Minibinder designs against the PaaJ subunit of phenylacetate-CoA oxygenase

The starting design was an 89-residue minibinder that laid its third and fourth helices against PaaJ, a subunit of bacterial phenylacetate-CoA oxygenase.

Target sequence: MNNLLKILTQIPDPEIPVINIVELGIVRDAKMISETEVEIIITPTYSACPAMFNIEEDIIKLFKEKGISAKVVTKMFPIWTTDWMTDEAREKLRAYGIVPPEKGADENHLHIPKKCPRCGSENTTQISRFGSTLCKASYQCQDCLEPFDYFKCH

Starting binder: MSEELRELIREARRALRNVDYDNRDDWEEIEELLEDILRELERGDYSRRVIQMMRFILRMFDEVLEYLGEEELPRRIIDDIQMVLDRIQ

The predicted pose of the binder on its target:
Amino acid sequence: MNNLLKILTQIPDPEIPVINIVELGIVRDAKMISETEVEIIITPTYSACPAMFNIEEDIIKLFKEKGISAKVVTKMFPIWTTDWMTDEAREKLRAYGIVPPEKGADENHLHIPKKCPRCGSENTTQISRFGSTLCKASYQCQDCLEPFDYFKCH
Amino acid sequence: MSEELRELIREARRALRNVDYDNRDDWEEIEELLEDILRELERGDYSRRVIQMMRFILRMFDEVLEYLGEEELPRRIIDDIQMVLDRIQ
């Protein structure tokens, strides 16, 4: 991990603060463009995510403390995909009871995850479109009766 | 909610239902309607979070116009706009 990416790992996702913006795959590129200026390219997990304004501000503040001016560029394309999450981020989500989408998740982004993370049952139902954040949905396994959250970024 | 905002939301939902993904004029109409909706939200007494969600969509709209032929981006943007409109109502 290059030094700029290490610095950026200090910034948690405001909506899911157990993971940082690097391991979530929001940071697409980071490079010094001069001795005192860095360019950071970020991509939102969904197009209505106001947390991106907070992330831009946090990046600028973090580098300003180091005497570096940050240029933050927000891009939608290529579209963020769960394949950009690190394995560590997926494990952090699972440890906190949030099911990450599988790699190569089907195109039905609003549909119920197929498997309960506790028992593997496919008999699961959505109990709320939104959990504690817009990026999560609440589900219940009908076989073991355990509730779980699903990370439903597109 | 004002009658003006209610009518703008109805027009935006119709434009979204009828959008031709490859037609720049259809997307520009949607963008103008969303800009009008944002102005009405800012005049009213609406949630700061809803206002910021609309602002972020509009900030990214230039990329929608740039990638008109890409089917995945238009579909995701439409879903996100619908979600924000639902939260106003």

On binder helix 3, Phe56 sat among target residues from Pro44 to Phe53, Arg59 formed a salt bridge with target Glu56, and Met60 and Glu63 met the stretch around target Met76. The following loop rested on target Phe77. On helix 4, Arg76 and Asp80 made hydrogen bonds with target loops. All structures and effects on binding described here come from computation, not experiment.

1. Q52N shortened a helix 3 glutamine that grazed target Pro50 and Phe53. Predicted binding was essentially unchanged, and the starting design remained the parent sequence, the best so far and the base for further mutation. Asn52 lay against target Phe53, apparently serving as well as the longer amide.

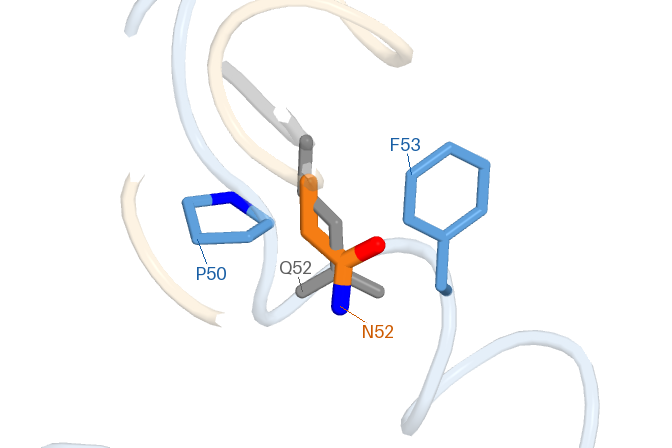
Q52N beside target Pro50 and Phe53, with the old side chain gray, the new one orange and target residues blue. Only one of the repeated predictions is pictured each time, with dashes for its possible hydrogen bonds; the discussion ignores those that don't recur across predictions.

2. F56M replaced the helix 3 ring that touched target Pro44, Ser47, Ala48, Cys49, Met52, Phe53 and Thr74. Predicted affinity increased, and the mutation was kept. Met56 retained these partners except Ser47 and Thr74. A flexible thioether may fit this largely nonpolar site more comfortably than a rigid ring, even while touching less of it.

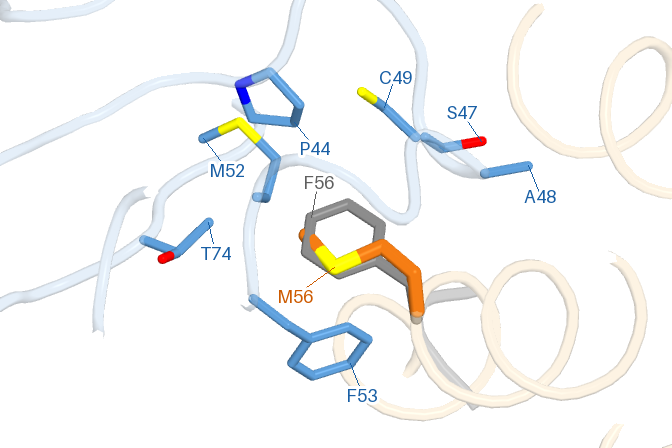
F56M among target Pro44, Ala48, Cys49, Met52 and Phe53.

3. E70F put an aromatic ring in the binder loop, where glutamate had leaned on target Phe77. The design ranked far worse and was dropped. No reliable bound arrangement emerged, so contacts cannot explain the loss, although this loop position may need a polar side chain.

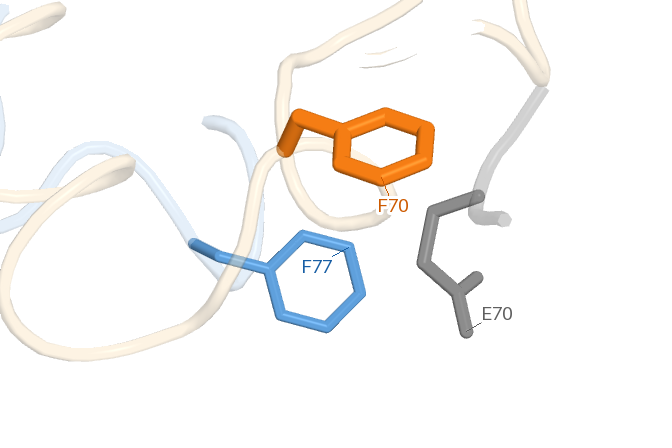
E70F near target Phe77, overlaid on the pose of the parent sequence.

4. I57K + E72Q changed a helix 3 isoleucine touching target Ala48 and a helix 4 glutamate touching target Ile79. Computed binding went down sharply, and neither mutation was retained. The binder could not be placed with confidence. Burying a lysine charge against alanine is a plausible cause, but the two effects were not separated.

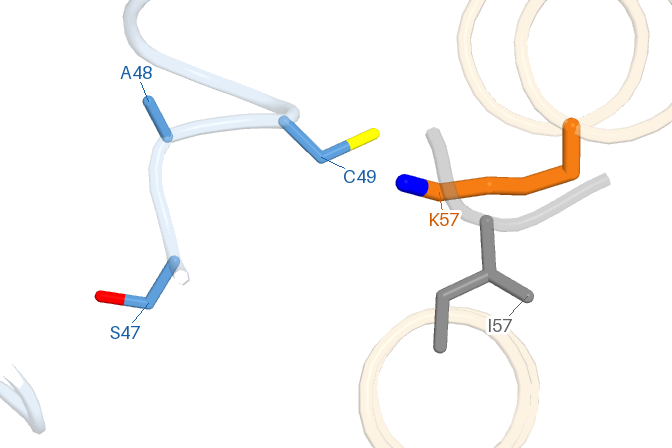
I57K beside target Ser47, Ala48 and Cys49.

5. D80W replaced the helix 4 aspartate that hydrogen-bonded to both the backbone and side chain of target Ser47. The mutation was predicted to impair binding and was discarded. Trp80 contacted target Pro44, Tyr46, Cys49 and Met76 and bonded to the Tyr46 backbone, but the binder shifted, and helix 3 lost contacts with target Pro50, Phe53 and Leu134. The bulky indole probably gained its surface at the expense of the overall fit.

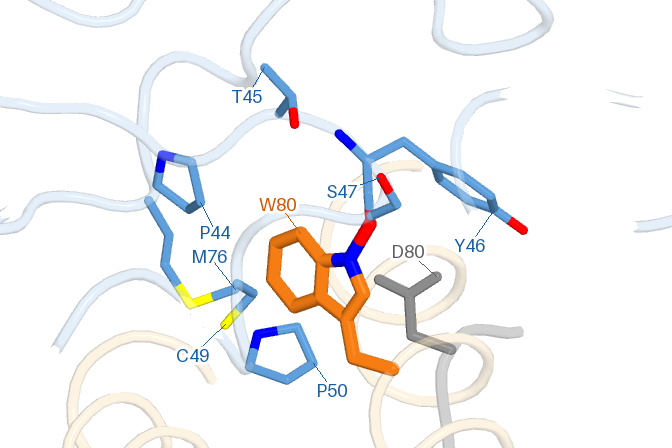
D80W with target Pro44, Tyr46, Ser47, Cys49 and Met76.

6. I57L moved the branch point of the side chain resting on target Ala48. The modelled interface improved, making this the parent sequence. Leu57 kept that contact and formed a backbone-to-backbone hydrogen bond with target Ser47, while binder Met60 gained target Pro44 and Ser47. Removing the branch next to the backbone may have let helix 3 settle closer to the target loop.

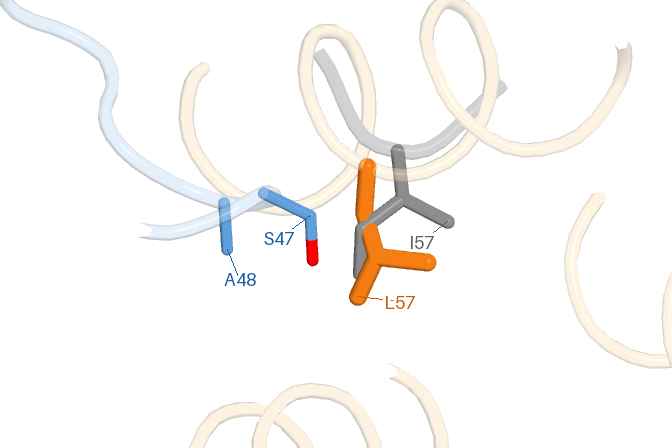
I57L beside target Ser47 and Ala48.

7. R55W + L73V altered an arginine lying on target Phe53 and a leucine touching target Met76, Phe77 and Ile79. Predicted affinity decreased greatly, and the parent sequence stood. There was no dependable model of the complex. Tryptophan may have crowded helix 3, or valine may have been too short for the hydrophobic patch facing helix 4.

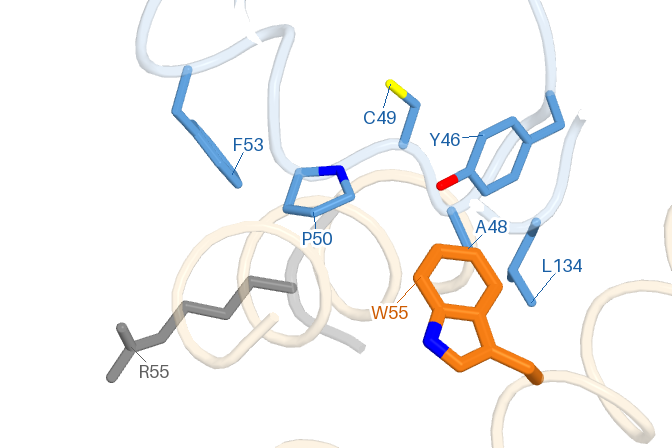
R55W overlaid on the pose of the parent sequence, with target Cys49, Pro50 and Phe53.

8. M60I + E63Y changed neighbors on helix 3. Met60 had touched target Pro44, Ser47, Thr74 and Met76, and Glu63 had hydrogen-bonded to the backbone of target Met76 and Phe77. The modelled interface deteriorated severely, and the pair was dropped. Ile60 reached only target Ser47 and Met76, Tyr63 bonded to the target Thr74 backbone instead, and binder Leu57 lost its backbone bond. Either poorer packing or altered hydrogen bonding could be responsible.

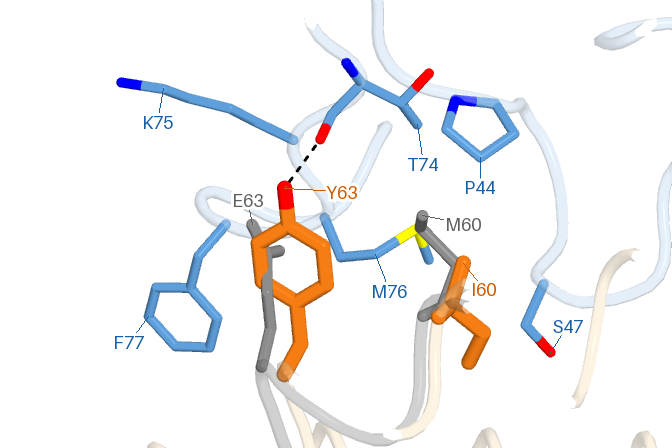
M60I + E63Y with target Pro44, Ser47 and Thr74 through Phe77.

9. D80R reversed the charge of the residue hydrogen-bonded to target Ser47. Computed binding fell steeply, so aspartate stayed. No trustworthy pose was obtained. Taken with the tryptophan result, this suggests that the site suits a short hydrogen-bond acceptor and has little room for large side chains.

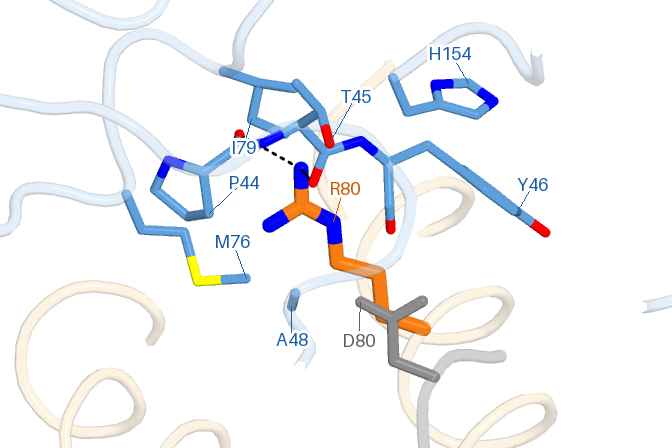
D80R near target Pro44, Tyr46, Met76 and His154.

10. M60E introduced a charge where methionine lay against target Pro44, Ser47, Thr74 and Met76. This design ranked far below the parent sequence and was set aside. Its placement was uncertain, but stripping water from a carboxylate in a partly nonpolar site would probably be costly.

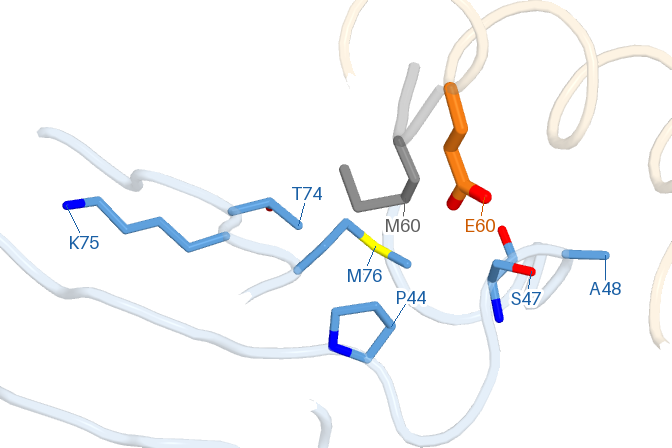
M60E among target Pro44, Ser47, Thr74 and Met76.

11. M60F + R87L changed the same methionine and a helix 4 arginine that only brushed target Leu134. Predicted affinity increased, and both mutations entered the parent sequence. Phe60 kept methionine's partners and added target Lys75, Leu87 settled against target Leu134, and binder Met53 picked up target Ala48. Fuller hydrophobic packing likely helped, though neither mutation can be credited alone.

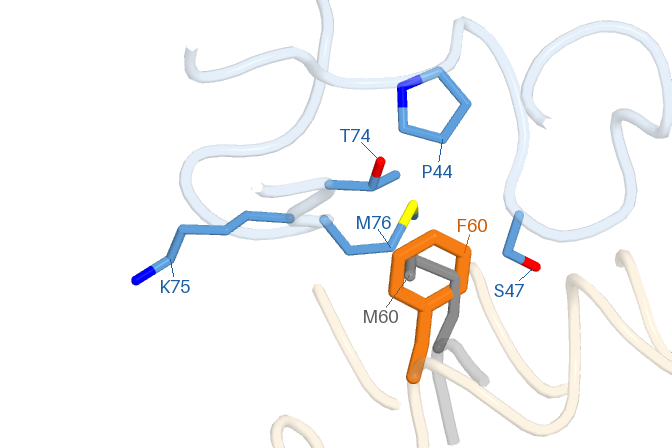
M60F among target Pro44, Ser47, Thr74, Lys75 and Met76.

12. N23S + Q52D altered a loop asparagine without a lasting target contact and the glutamine now resting on target Phe53. Computed binding held about level, and the parent sequence was retained. Ser23 stayed off the interface, while Asp52 touched target Pro50 and Phe53, suggesting that this position can tolerate a charge.

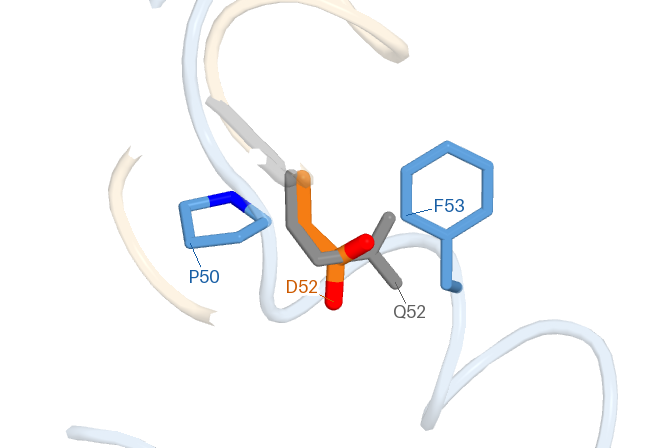
Q52D beside target Pro50 and Phe53.

13. L73E + R76K changed helix 4, where leucine touched target Met76 and Ile79, and arginine lay on Ile79 and hydrogen-bonded to target His154. The pair was predicted to impair binding greatly and was not kept. Glu73 touched target Phe77 and Ile79, Lys76 bonded to the target Trp80 backbone instead of His154, and binder Leu57 lost its backbone bond. A charge on the hydrophobic patch, loss of the guanidinium group, or both may account for this.

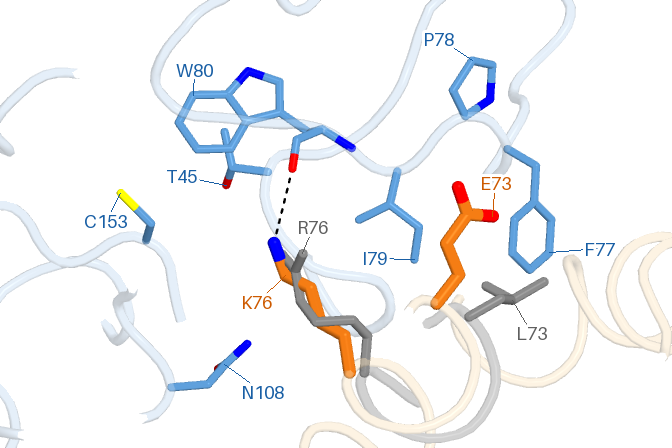
L73E + R76K with target Phe77, Ile79 and Trp80.

14. D22E + F61I changed a loop residue and a helix 3 residue, neither in steady contact with the target. The design ranked about the same and was not carried forward. Neither replacement engaged the target. The backbone bond from binder Leu57 to target Ser47 disappeared, so that bond alone is probably not decisive.

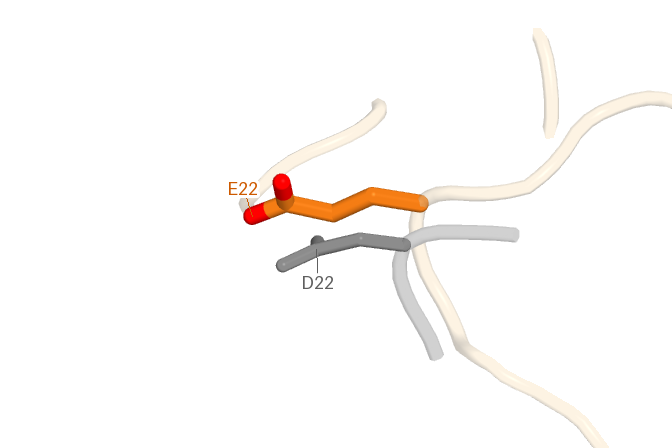
D22E, with no target residue near enough to be drawn.

15. R59G + M83G removed two side chains. Arg59 had touched target Phe53 and paired with target Glu56, while Met83 had contacted target Tyr46, Phe130 and Leu134. Predicted affinity dropped sharply, leaving the parent sequence in place. No convincing pose was found. Besides deleting contacts, the glycines may have destabilized both binding helices.

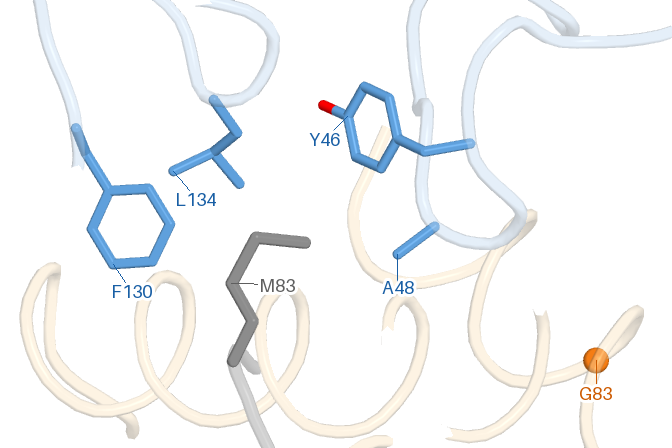
M83G overlaid on the pose of the parent sequence, near target Tyr46, Phe130 and Leu134.

16. Y67A + E72L replaced the loop tyrosine on target Phe77 and the glutamate on target Ile79. The modelled interface deteriorated badly, and both mutations were discarded. Ala67 still touched Phe77, but Leu72 left Ile79 and only skimmed target Glu107. Binder Leu57 and Glu63 lost their bonds to the backbone of target Ser47 and Phe77, respectively. Losing the aromatic ring may have loosened this end of the interface, though its effect was not isolated.

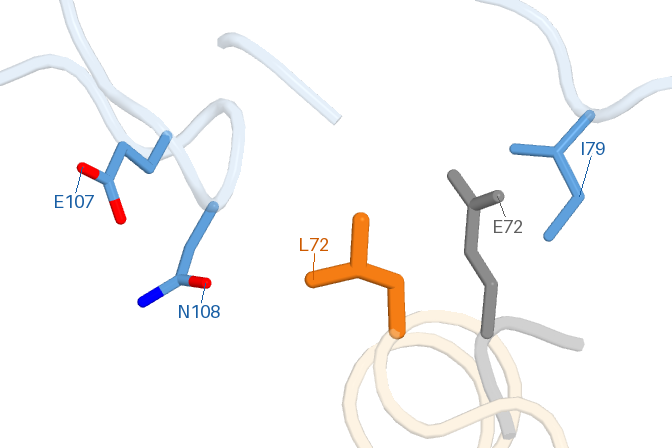
E72L with target Ile79, Glu107 and Asn108.

17. Q52D, now alone, replaced the glutamine on target Phe53. Predicted affinity barely moved, and the parent sequence was unchanged. Asp52 kept the contact, consistent with a position that accepts several polar side chains.

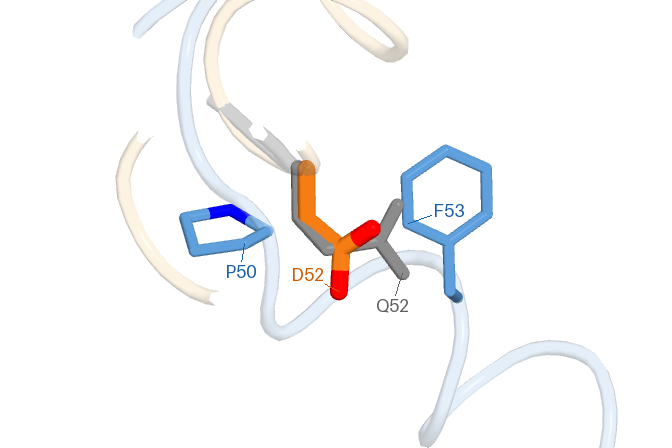
Q52D with target Pro50 and Phe53.

18. L57A + E72L trimmed the leucine on target Ala48 and again replaced the glutamate on target Ile79. Computed binding went down, and the pair was not adopted. Both contacts survived, as did the backbone bond to target Ser47, so the contacts do not explain the decline. Alanine may fill the space less well, or E72L, shared with design 16, may carry its own cost.

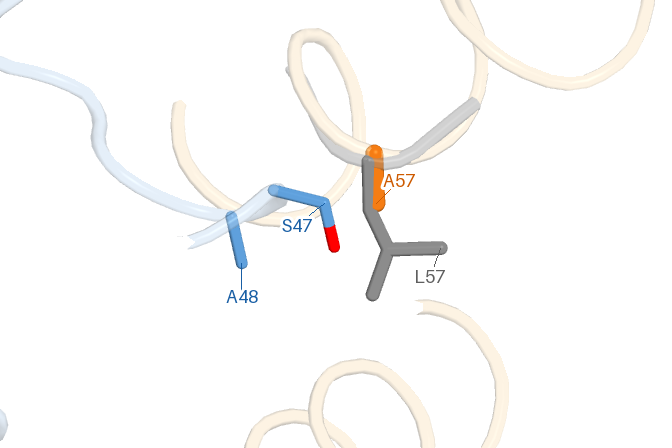
L57A beside target Ser47 and Ala48.

The best overall was design 11, which carried F56M + I57L + M60F + R87L. It ranked far better than the starting design, and its interface was predicted with confidence.

Final binder: MSEELRELIREARRALRNVDYDNRDDWEEIEELLEDILRELERGDYSRRVIQMMRMLLRFFDEVLEYLGEEELPRRIIDDIQMVLDLIQ

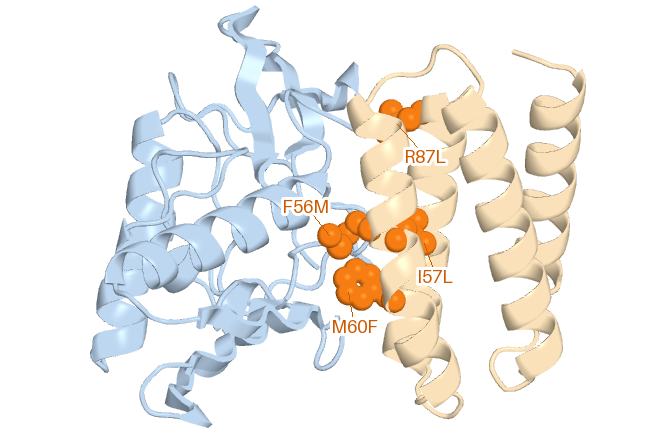
The final complex, with the target pale blue, the binder pale orange and the side chains changed from the start as orange spheres.

The predictions favor a hydrophobic center on binder helix 3, shaped to the target's Pro44 to Phe53 segment and its Thr74 to Met76 stretch. They prefer methionine to phenylalanine at binder position 56 and leucine to isoleucine at 57. Phenylalanine at 60 and leucine at 87, the latter facing target Leu134, are supported as a pair.

Around that center, they favor keeping binder Asp80 as a short acceptor for target Ser47, and binder Glu70 beside target Phe77. Evidence from paired mutations, which is less certain, supports the polar bonds of binder Arg59, Glu63 and Arg76 and the packing of binder Tyr67, Leu73 and Met83. Binder position 52 tolerates glutamine, asparagine or aspartate. The predictions argue against a negative charge at 60, bulk at 80 and phenylalanine at 70, and more tentatively against charges at 57 or 73, leucine at 72 and glycine in the binding helices.